# Designing a minibinder against a Xanthomonadaceae DUF3106 protein

The target is a DUF3106 domain-containing protein from Xanthomonadaceae.

Target sequence, possibly a single domain: MSASRLRLIAVTLPLLLWGHAAIAQSAPPAAWDQLTPAQRDLLIAPVRERWNSADAPTRERMLENARRWEAMTPAERAQARHGMHSWKHLPPEQREEVRALYNKLRTLPEADRQALRERWKEMSPEQRRRWAAENPAPSRDSGRER

Starting binder: MSKLEEAVEDFKEYLFAISGGKLPEEVSEEMLKFIKNQLKEYLEDLSPKLDPEEKKEFEKIFSKEEKILDKAIEAAKKKKKKKK

Folding the sequences together gives this model.
């Protein structure tokens, strides 16, 4: 089974040696429908396995998440993807800066929130660190006096 | 801060990132419903790993966060109806 799939991969290698066609084939496809059926099956397999091994409540949650995703606009989905990716790679030392921003925004009127977000986008990492030091989030430990 | 409180704050940072740095009252109804389901999924993944005391504390925190999201969803619905 594994040897058969390796032979299929090896068969496509000669086509990659054909100049511009090989370069075009090596570029990631832009659309889902441009993938081969084998590529789509490969990408779906982890989700299929998760579904088949899940209990009923988990299956219901998986479908509801998919429904909520589909109900968003393309712009909202793009924002969610970007946010999930950015958060996943956020260094731990920058979490306090994000926490400071979040807590400050909660105290501001809507117009001032937009202004602060615009400034935040323009700030360097050093400027954000300085800003967070000047606008610290409330300490959870200090709020629960011991 | 307890480990549970830290985990919830980490998750709230995630939700803040998903929304593009917006507060719940600034987010569309459909995005809020997606975010709420992300919170439910997080709870389901965490719950089996908690002892009874931790479950009680986490449910209290989760209920508070869910209530905030529910209020924001209702407010987002009102904004749609007030539009002229």
């Amino acid at each position: 089974m594994s040897a058969s799939r390796l032979r299929l991969i090896a068969v496509t290698l000669p086509l990659l040696l054909w100049g511009h066609a090989a370069i075009a084939q090596s570029a990631p496809p832009a659309a889902w429908d441009q993938l081969t059926p084998a590529q789509r099956d490969l990408l779906i397999a982890p989700v299929r396995e998760r579904w088949n091994s899940a209990d009923a409540p988990t299956r219901e949650r998986m479908l509801e998440n998919a429904r909520r995703w589909e109900a968003m606009t393309p712009a909202e989905r793009a924002q969610a993807r970007h946010g999930m990716h950015s958060w996943k790679h956020l260094p731990p030392e920058q979490r306090e800066e994000v926490r400071a921003l979040y807590n400050k925004l909660r105290t501001l009127p809507e117009a001032d929130r937009q202004a602060l977000r615009e400034r935040w986008k323009e700030m360097s990492p050093e400027q954000r660190r300085r800003w967070a030091a000047e606008n610290p989030a409330p300490s959870r430990d200090s709020g629960r006096e011991r | 801060m307890s480990k549970l409180e830290e985990a919830v704050e980490d998750f709230k940072e995630y939700l803040f990132a998903i929304s593009g740095g917006k507060l719940p009252e600034e987010v569309s109804e459909e995005m809020l419903k997606f975010i709420k389901n992300q919170l439910k999924e997080y709870l389901e993944d965490l719950s089996p790993k908690l002892d009874p005391e931790e479950k009680k504390e986490f449910e209290k925190i989760f209920s508070k966060e869910e209530k905030i999201l529910d209020k924001a969803i209702e407010a987002a619905k009102k904004k749609k109806k007030k539009k002229k």

All structures and effects described here come from computation, and none has been measured by experiment.

## The binder's central loop and outlying positions

The first mutant is L23->P, in the binder's central loop, where leucine rests against target residues Y102, L105, R106 and R113. By the model, it is about as likely to bind as the starting design, which remains the reference, the design each new mutant is built from and compared with. Proline keeps only the R113 contact, suggesting that leucine's wider reach is dispensable.

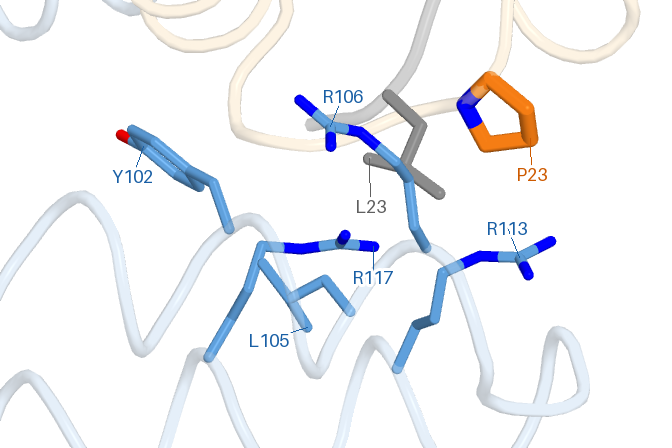
L23->P near target Y102, L105, R106 and R113, with the old side chain gray, the new one orange and target residues blue. Dashes in these pictures mark polar contacts in a single prediction; the text counts only contacts that most of the models share.

E25->Q/E44->F changes a loop glutamate paired with target R113 and a helix 2 glutamate lying against target R61. The pair is predicted to stabilize the complex and becomes the reference. Q25 only grazes R113, while F44 lies against R61, which gains a salt bridge to binder E41. Aromatic rings often stack well on arginine, but neither substitution can be credited alone.

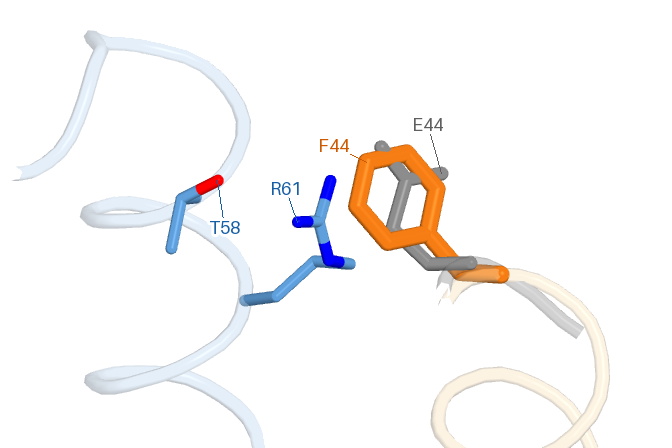
E44->F beside target T58 and R61.

E9->K/F44->I reverses a helix 1 charge at the fringe of target R140 and replaces the ring on target R61. This mutant is far less likely to bind, by the model, and is dropped. No reliable bound arrangement emerges. Charge repulsion, loss of the ring or both could be responsible.

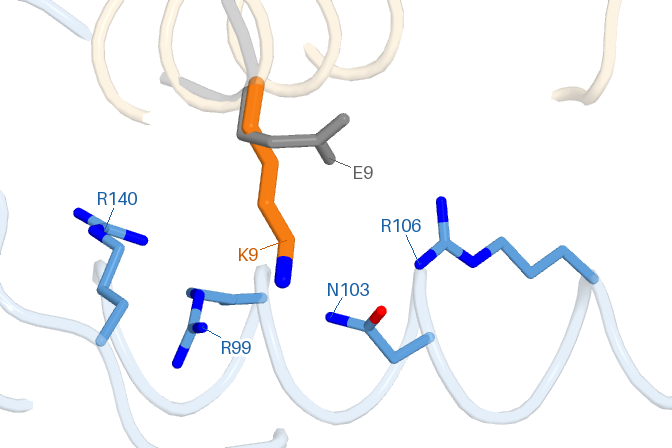
E9->K with target R99, N103, R106 and R140.

M1->D alters the binder's N-terminus, which has no lasting target contact in the reference. The result is expected to be a weaker binder, so methionine stays. Aspartate merely brushes target R144, and the contacts offer no explanation.

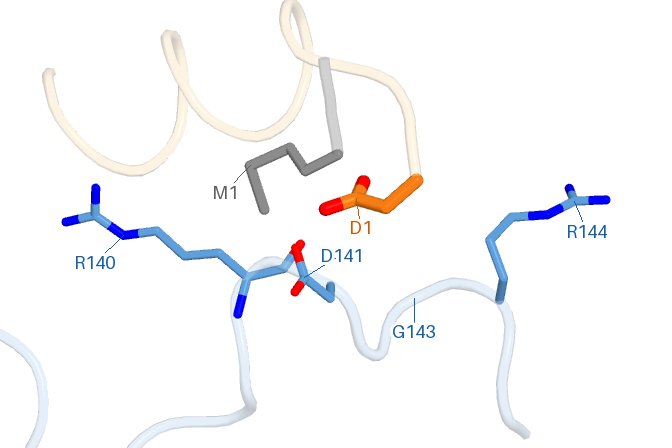
M1->D near target R140, D141 and R144.

## Helix 2 and target M72

M31->H replaces a helix 2 methionine nestled against target M72 and E76. It is predicted to destabilize the complex greatly, and the reference stands. Histidine touches the same two residues, but binder E30 loses target M72 and binder A17 shifts from target W87 to G83. A rigid, polar ring may fit poorly enough to disturb other contacts.

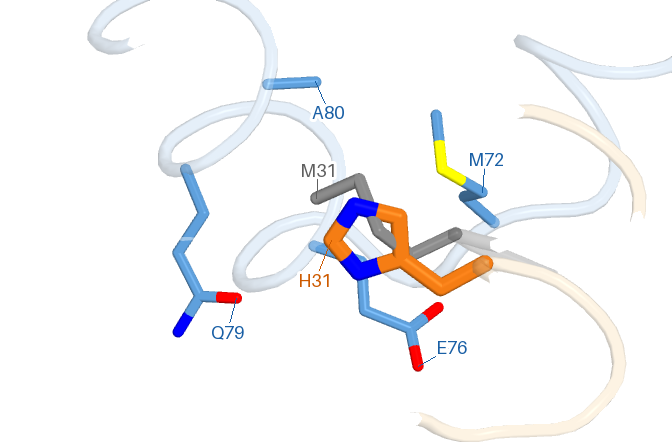
M31->H with target M72, E76, Q79 and A80.

Next door, E30->K swaps out a glutamate that forms a salt bridge with target R68 and leans on A71 and M72. A much weaker binder is expected, and glutamate is retained. Lysine only skims target A71, T73 and E76. The lost packing probably matters, perhaps compounded by repulsion from R68.

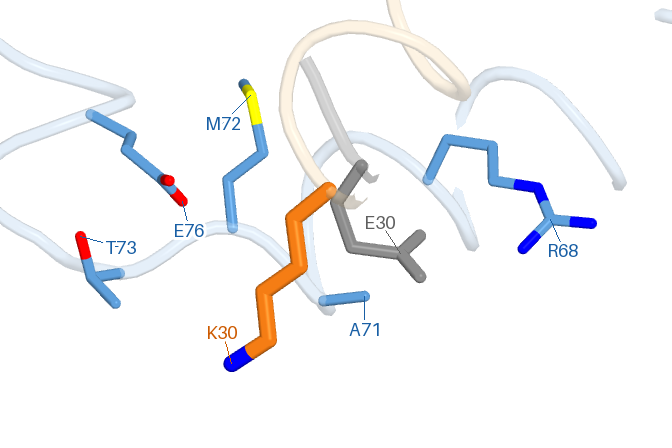
E30->K among target R68, A71, M72, T73 and E76.

## Where helix 1 meets the loop

A17->M lengthens a small helix 1 side chain that touches target W87. By the model, this mutant is more likely to bind, and it becomes the reference. Methionine reaches target G83, S86, W87 and V98, while binder F34 gains contact with target M84. The flexible, nonpolar chain seems to fill space that alanine leaves empty.

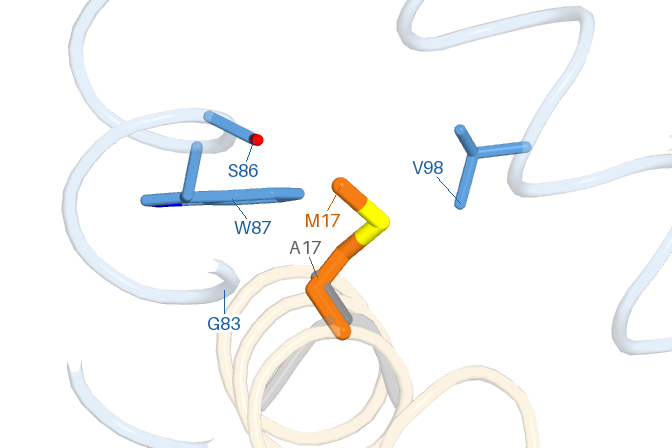
A17->M with target G83, S86, W87 and V98.

K22->Q neutralizes a loop lysine in glancing contact with target R117. The substitution is predicted to destabilize the complex and is set aside. Glutamine makes the same faint contact, leaving the cause unclear.

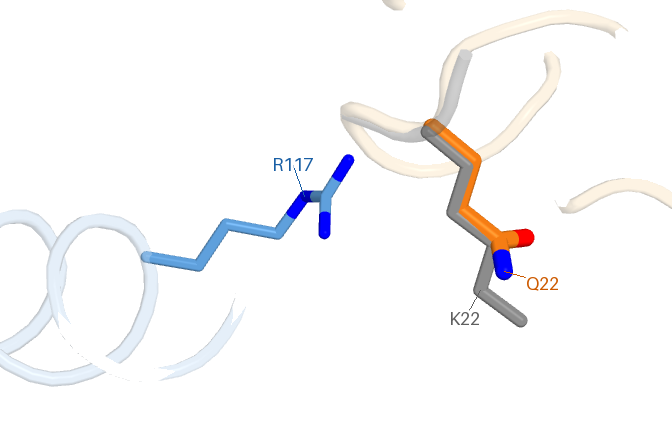
K22->Q beside target R117.

I18->S puts a small polar residue where helix 1's isoleucine sits against target A80 and M84. The mutant is expected to be a far weaker binder, so I18 stays. Serine hardly reaches that surface, and binder F34 also loses target M84. Isoleucine likely holds together a nonpolar cluster involving both binder helices.

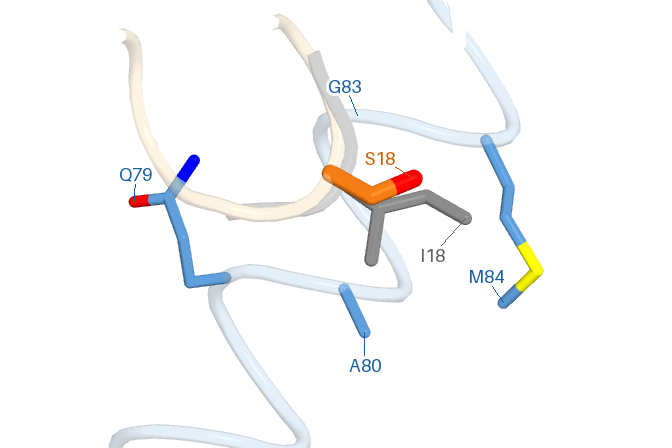
I18->S facing target Q79, A80, G83 and M84.

## The binder's F34 and F16

F34->D replaces a helix 2 ring surrounded by target R68, W69, M72 and M84. Binding is far less likely, by the model, and the reference is unchanged. The binder cannot be placed on the target with confidence, plausibly because a short, charged side chain is costly to bury in this largely nonpolar site.

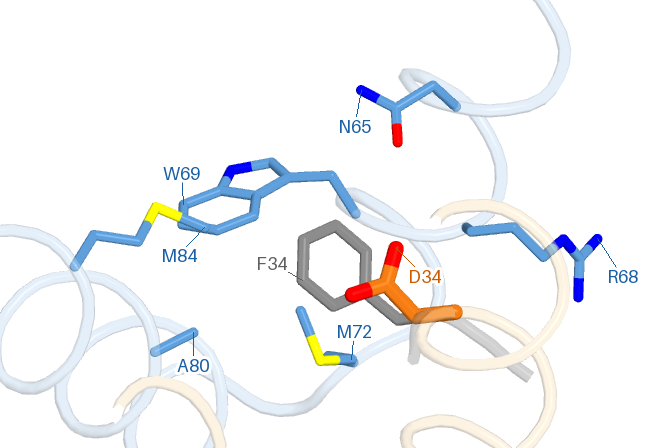
F34->D laid onto the reference pose, with target R68, W69, M72 and M84.

On helix 1, F16->D makes the same exchange at a ring touching target V98, L101, Y102 and L105. It is predicted to destabilize the complex severely and is discarded. Aspartate keeps Y102 and forms a salt bridge with target R106, but gives up the valine and leucines. The new charge pair apparently cannot make up for that hydrophobic packing.

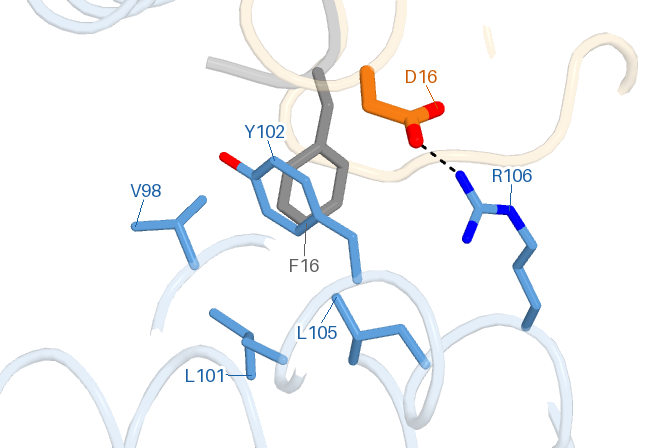
F16->D with target V98, L101, Y102, L105 and R106.

F34->P puts proline in place of the ring that meets target R68, W69, M72 and M84. The mutant is expected to be a much weaker binder and is not kept. Proline finds no consistent partner, the binder shifts, and its I18 loses target M84. Besides removing the ring, proline may distort helix 2, since it cannot donate a backbone hydrogen bond.

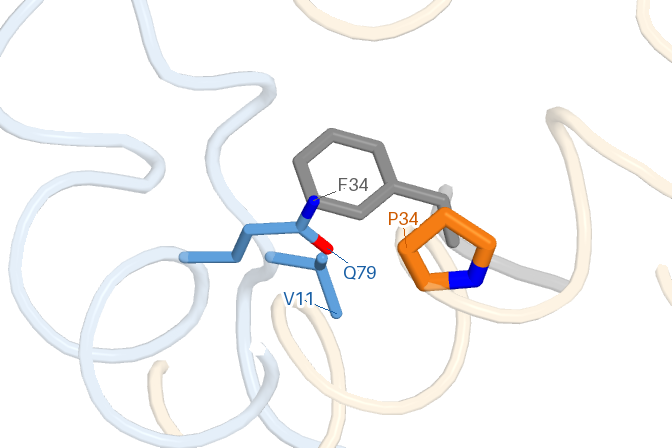
F34->P with the old binder laid onto the mutant's pose, showing target V11 and Q79.

F34->L offers those same target residues, R68, W69, M72 and M84, a smaller side chain that is nonpolar and comfortable in a helix. By the model, this mutant is far less likely to bind, so F34 remains. Leucine touches target M72 and A80 in a shifted pose. Taken together, the substitutions here suggest that the site needs the ring's size and flat shape as well as its hydrophobicity.

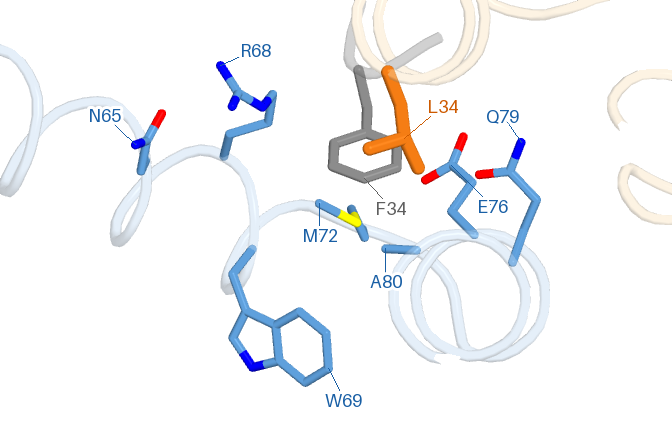
F34->L among target R68, W69, M72 and A80.

## Polar positions along the helices and their neighbors

D10->E/K12->A changes two helix 1 residues: an aspartate grazing target W87 and a lysine close to the like-charged target R106. The pair is predicted to destabilize the complex and is dropped. E10 forms salt bridges with target R95 and R140, and A12 meets target Y102. However, binder E30 loses its bridge to target R68, and binder Q38 its hydrogen bond to target N65. These helix 2 losses may outweigh the local gains.

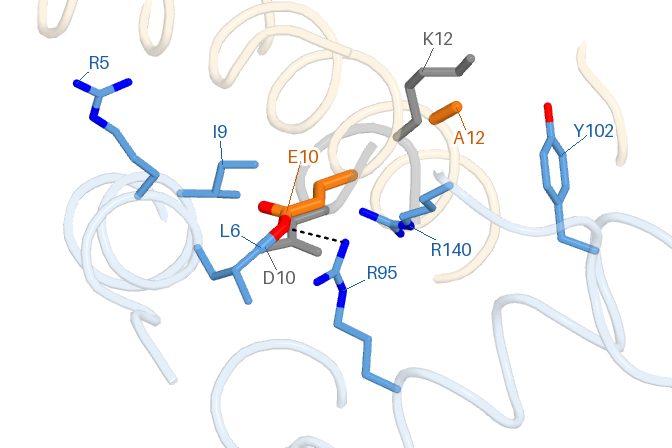
D10->E/K12->A with target R95, Y102 and R140.

E30->F introduces a ring where glutamate pairs with target R68 and contacts A71 and M72. A far weaker binder is expected, and the reference holds. Phenylalanine makes no lasting target contact. Like lysine, it fails to settle against M72, which may be their shared problem.

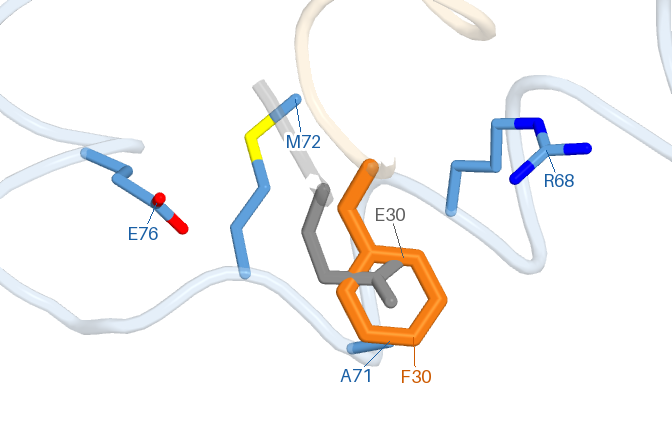
E30->F near target R68, A71, M72 and E76.

E13->L replaces a helix 1 glutamate that lies against target W87, R99 and Y102 and forms a salt bridge with R99. The substitution is predicted to stabilize the complex and joins the reference. Leucine keeps those neighbors without the bridge, while binder E9 gains one to target R140. A nonpolar side chain probably suits the flanking aromatic rings better and sheds water more easily.

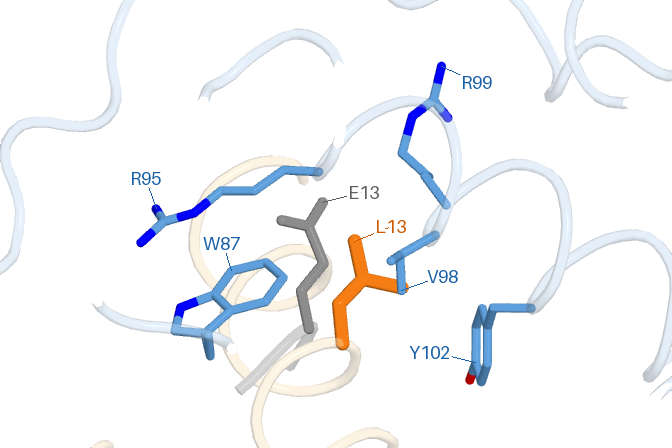
E13->L with target W87, R99 and Y102.

Y14->I/S19->N alters a helix 1 tyrosine resting on target M84 and W87, along with a serine just within reach of target Q79. This mutant is less likely to bind, by the model, and is set aside. I14 keeps only W87, N19 has no regular partner, and binder M17 loses W87. Removing the ring is a plausible cause, though the two effects cannot be separated.

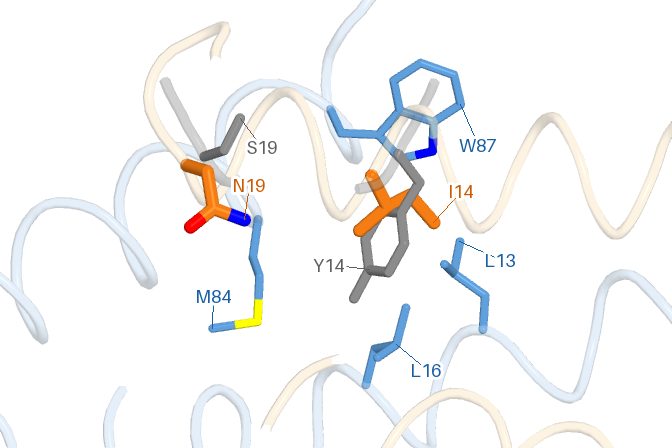
Y14->I/S19->N with the target's L13, L16, M84 and W87.

E30->S/M31->V shortens two helix 2 side chains: the glutamate contacting target R68, A71 and M72, and the methionine on target M72 and E76. The pair is predicted to leave the complex about as stable, so the reference is retained. S30 touches M72 and hydrogen-bonds to E76, while V31 keeps methionine's partners. The R68 salt bridge thus appears replaceable, at least in this pairing, where contact with M72 survives.

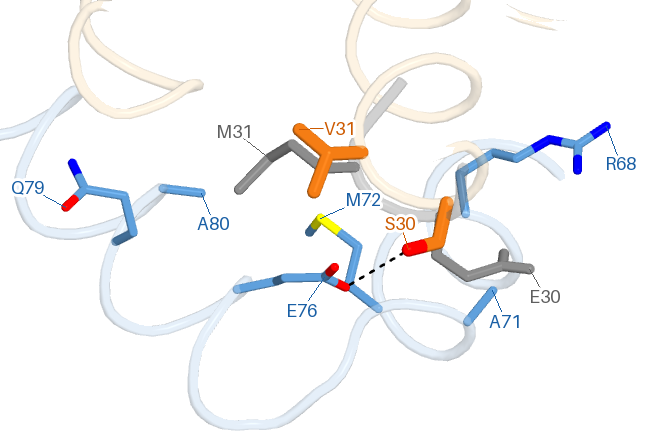
E30->S/M31->V with target R68, A71, M72 and E76.

## What the target wants from a binder

The best design carries E13->L/A17->M/E25->Q/E44->F and is expected to be a much stronger binder than the starting design, with a confidently predicted interface.

Final binder: MSKLEEAVEDFKLYLFMISGGKLPQEVSEEMLKFIKNQLKEYLFDLSPKLDPEEKKEFEKIFSKEEKILDKAIEAAKKKKKKKK

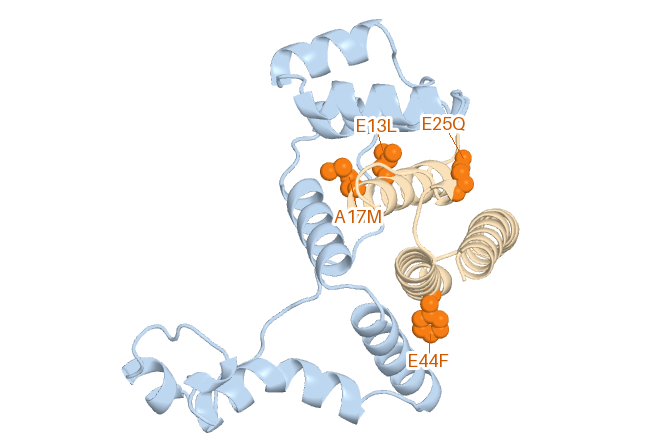
The final complex, with the target pale blue, the binder pale orange and side chains that differ from the start as orange spheres.

The predictions favor a hydrophobic face spanning two binder helices. On helix 1, that means F16 against target V98, L101, Y102 and L105, I18 against target A80 and M84, and nonpolar L13 and M17 around target W87, probably helped by the ring of Y14. On helix 2, they favor aromatic F34 beside target W69 and M72, with side chains at binder positions 30 and 31 that both stay against M72: glutamate with methionine, or serine with valine. Toward the edges, binder F44 on target R61 is favored together with Q25, and loop position 23 tolerates proline.

The predictions argue against small polar residues at binder positions 16, 18 and 34, proline or even leucine at 34, lysine or phenylalanine at 30, and histidine at 31. Although this target surface is rich in arginine, extra salt bridges do not reliably improve modelled binding, and well-fitted nonpolar packing appears to count for more.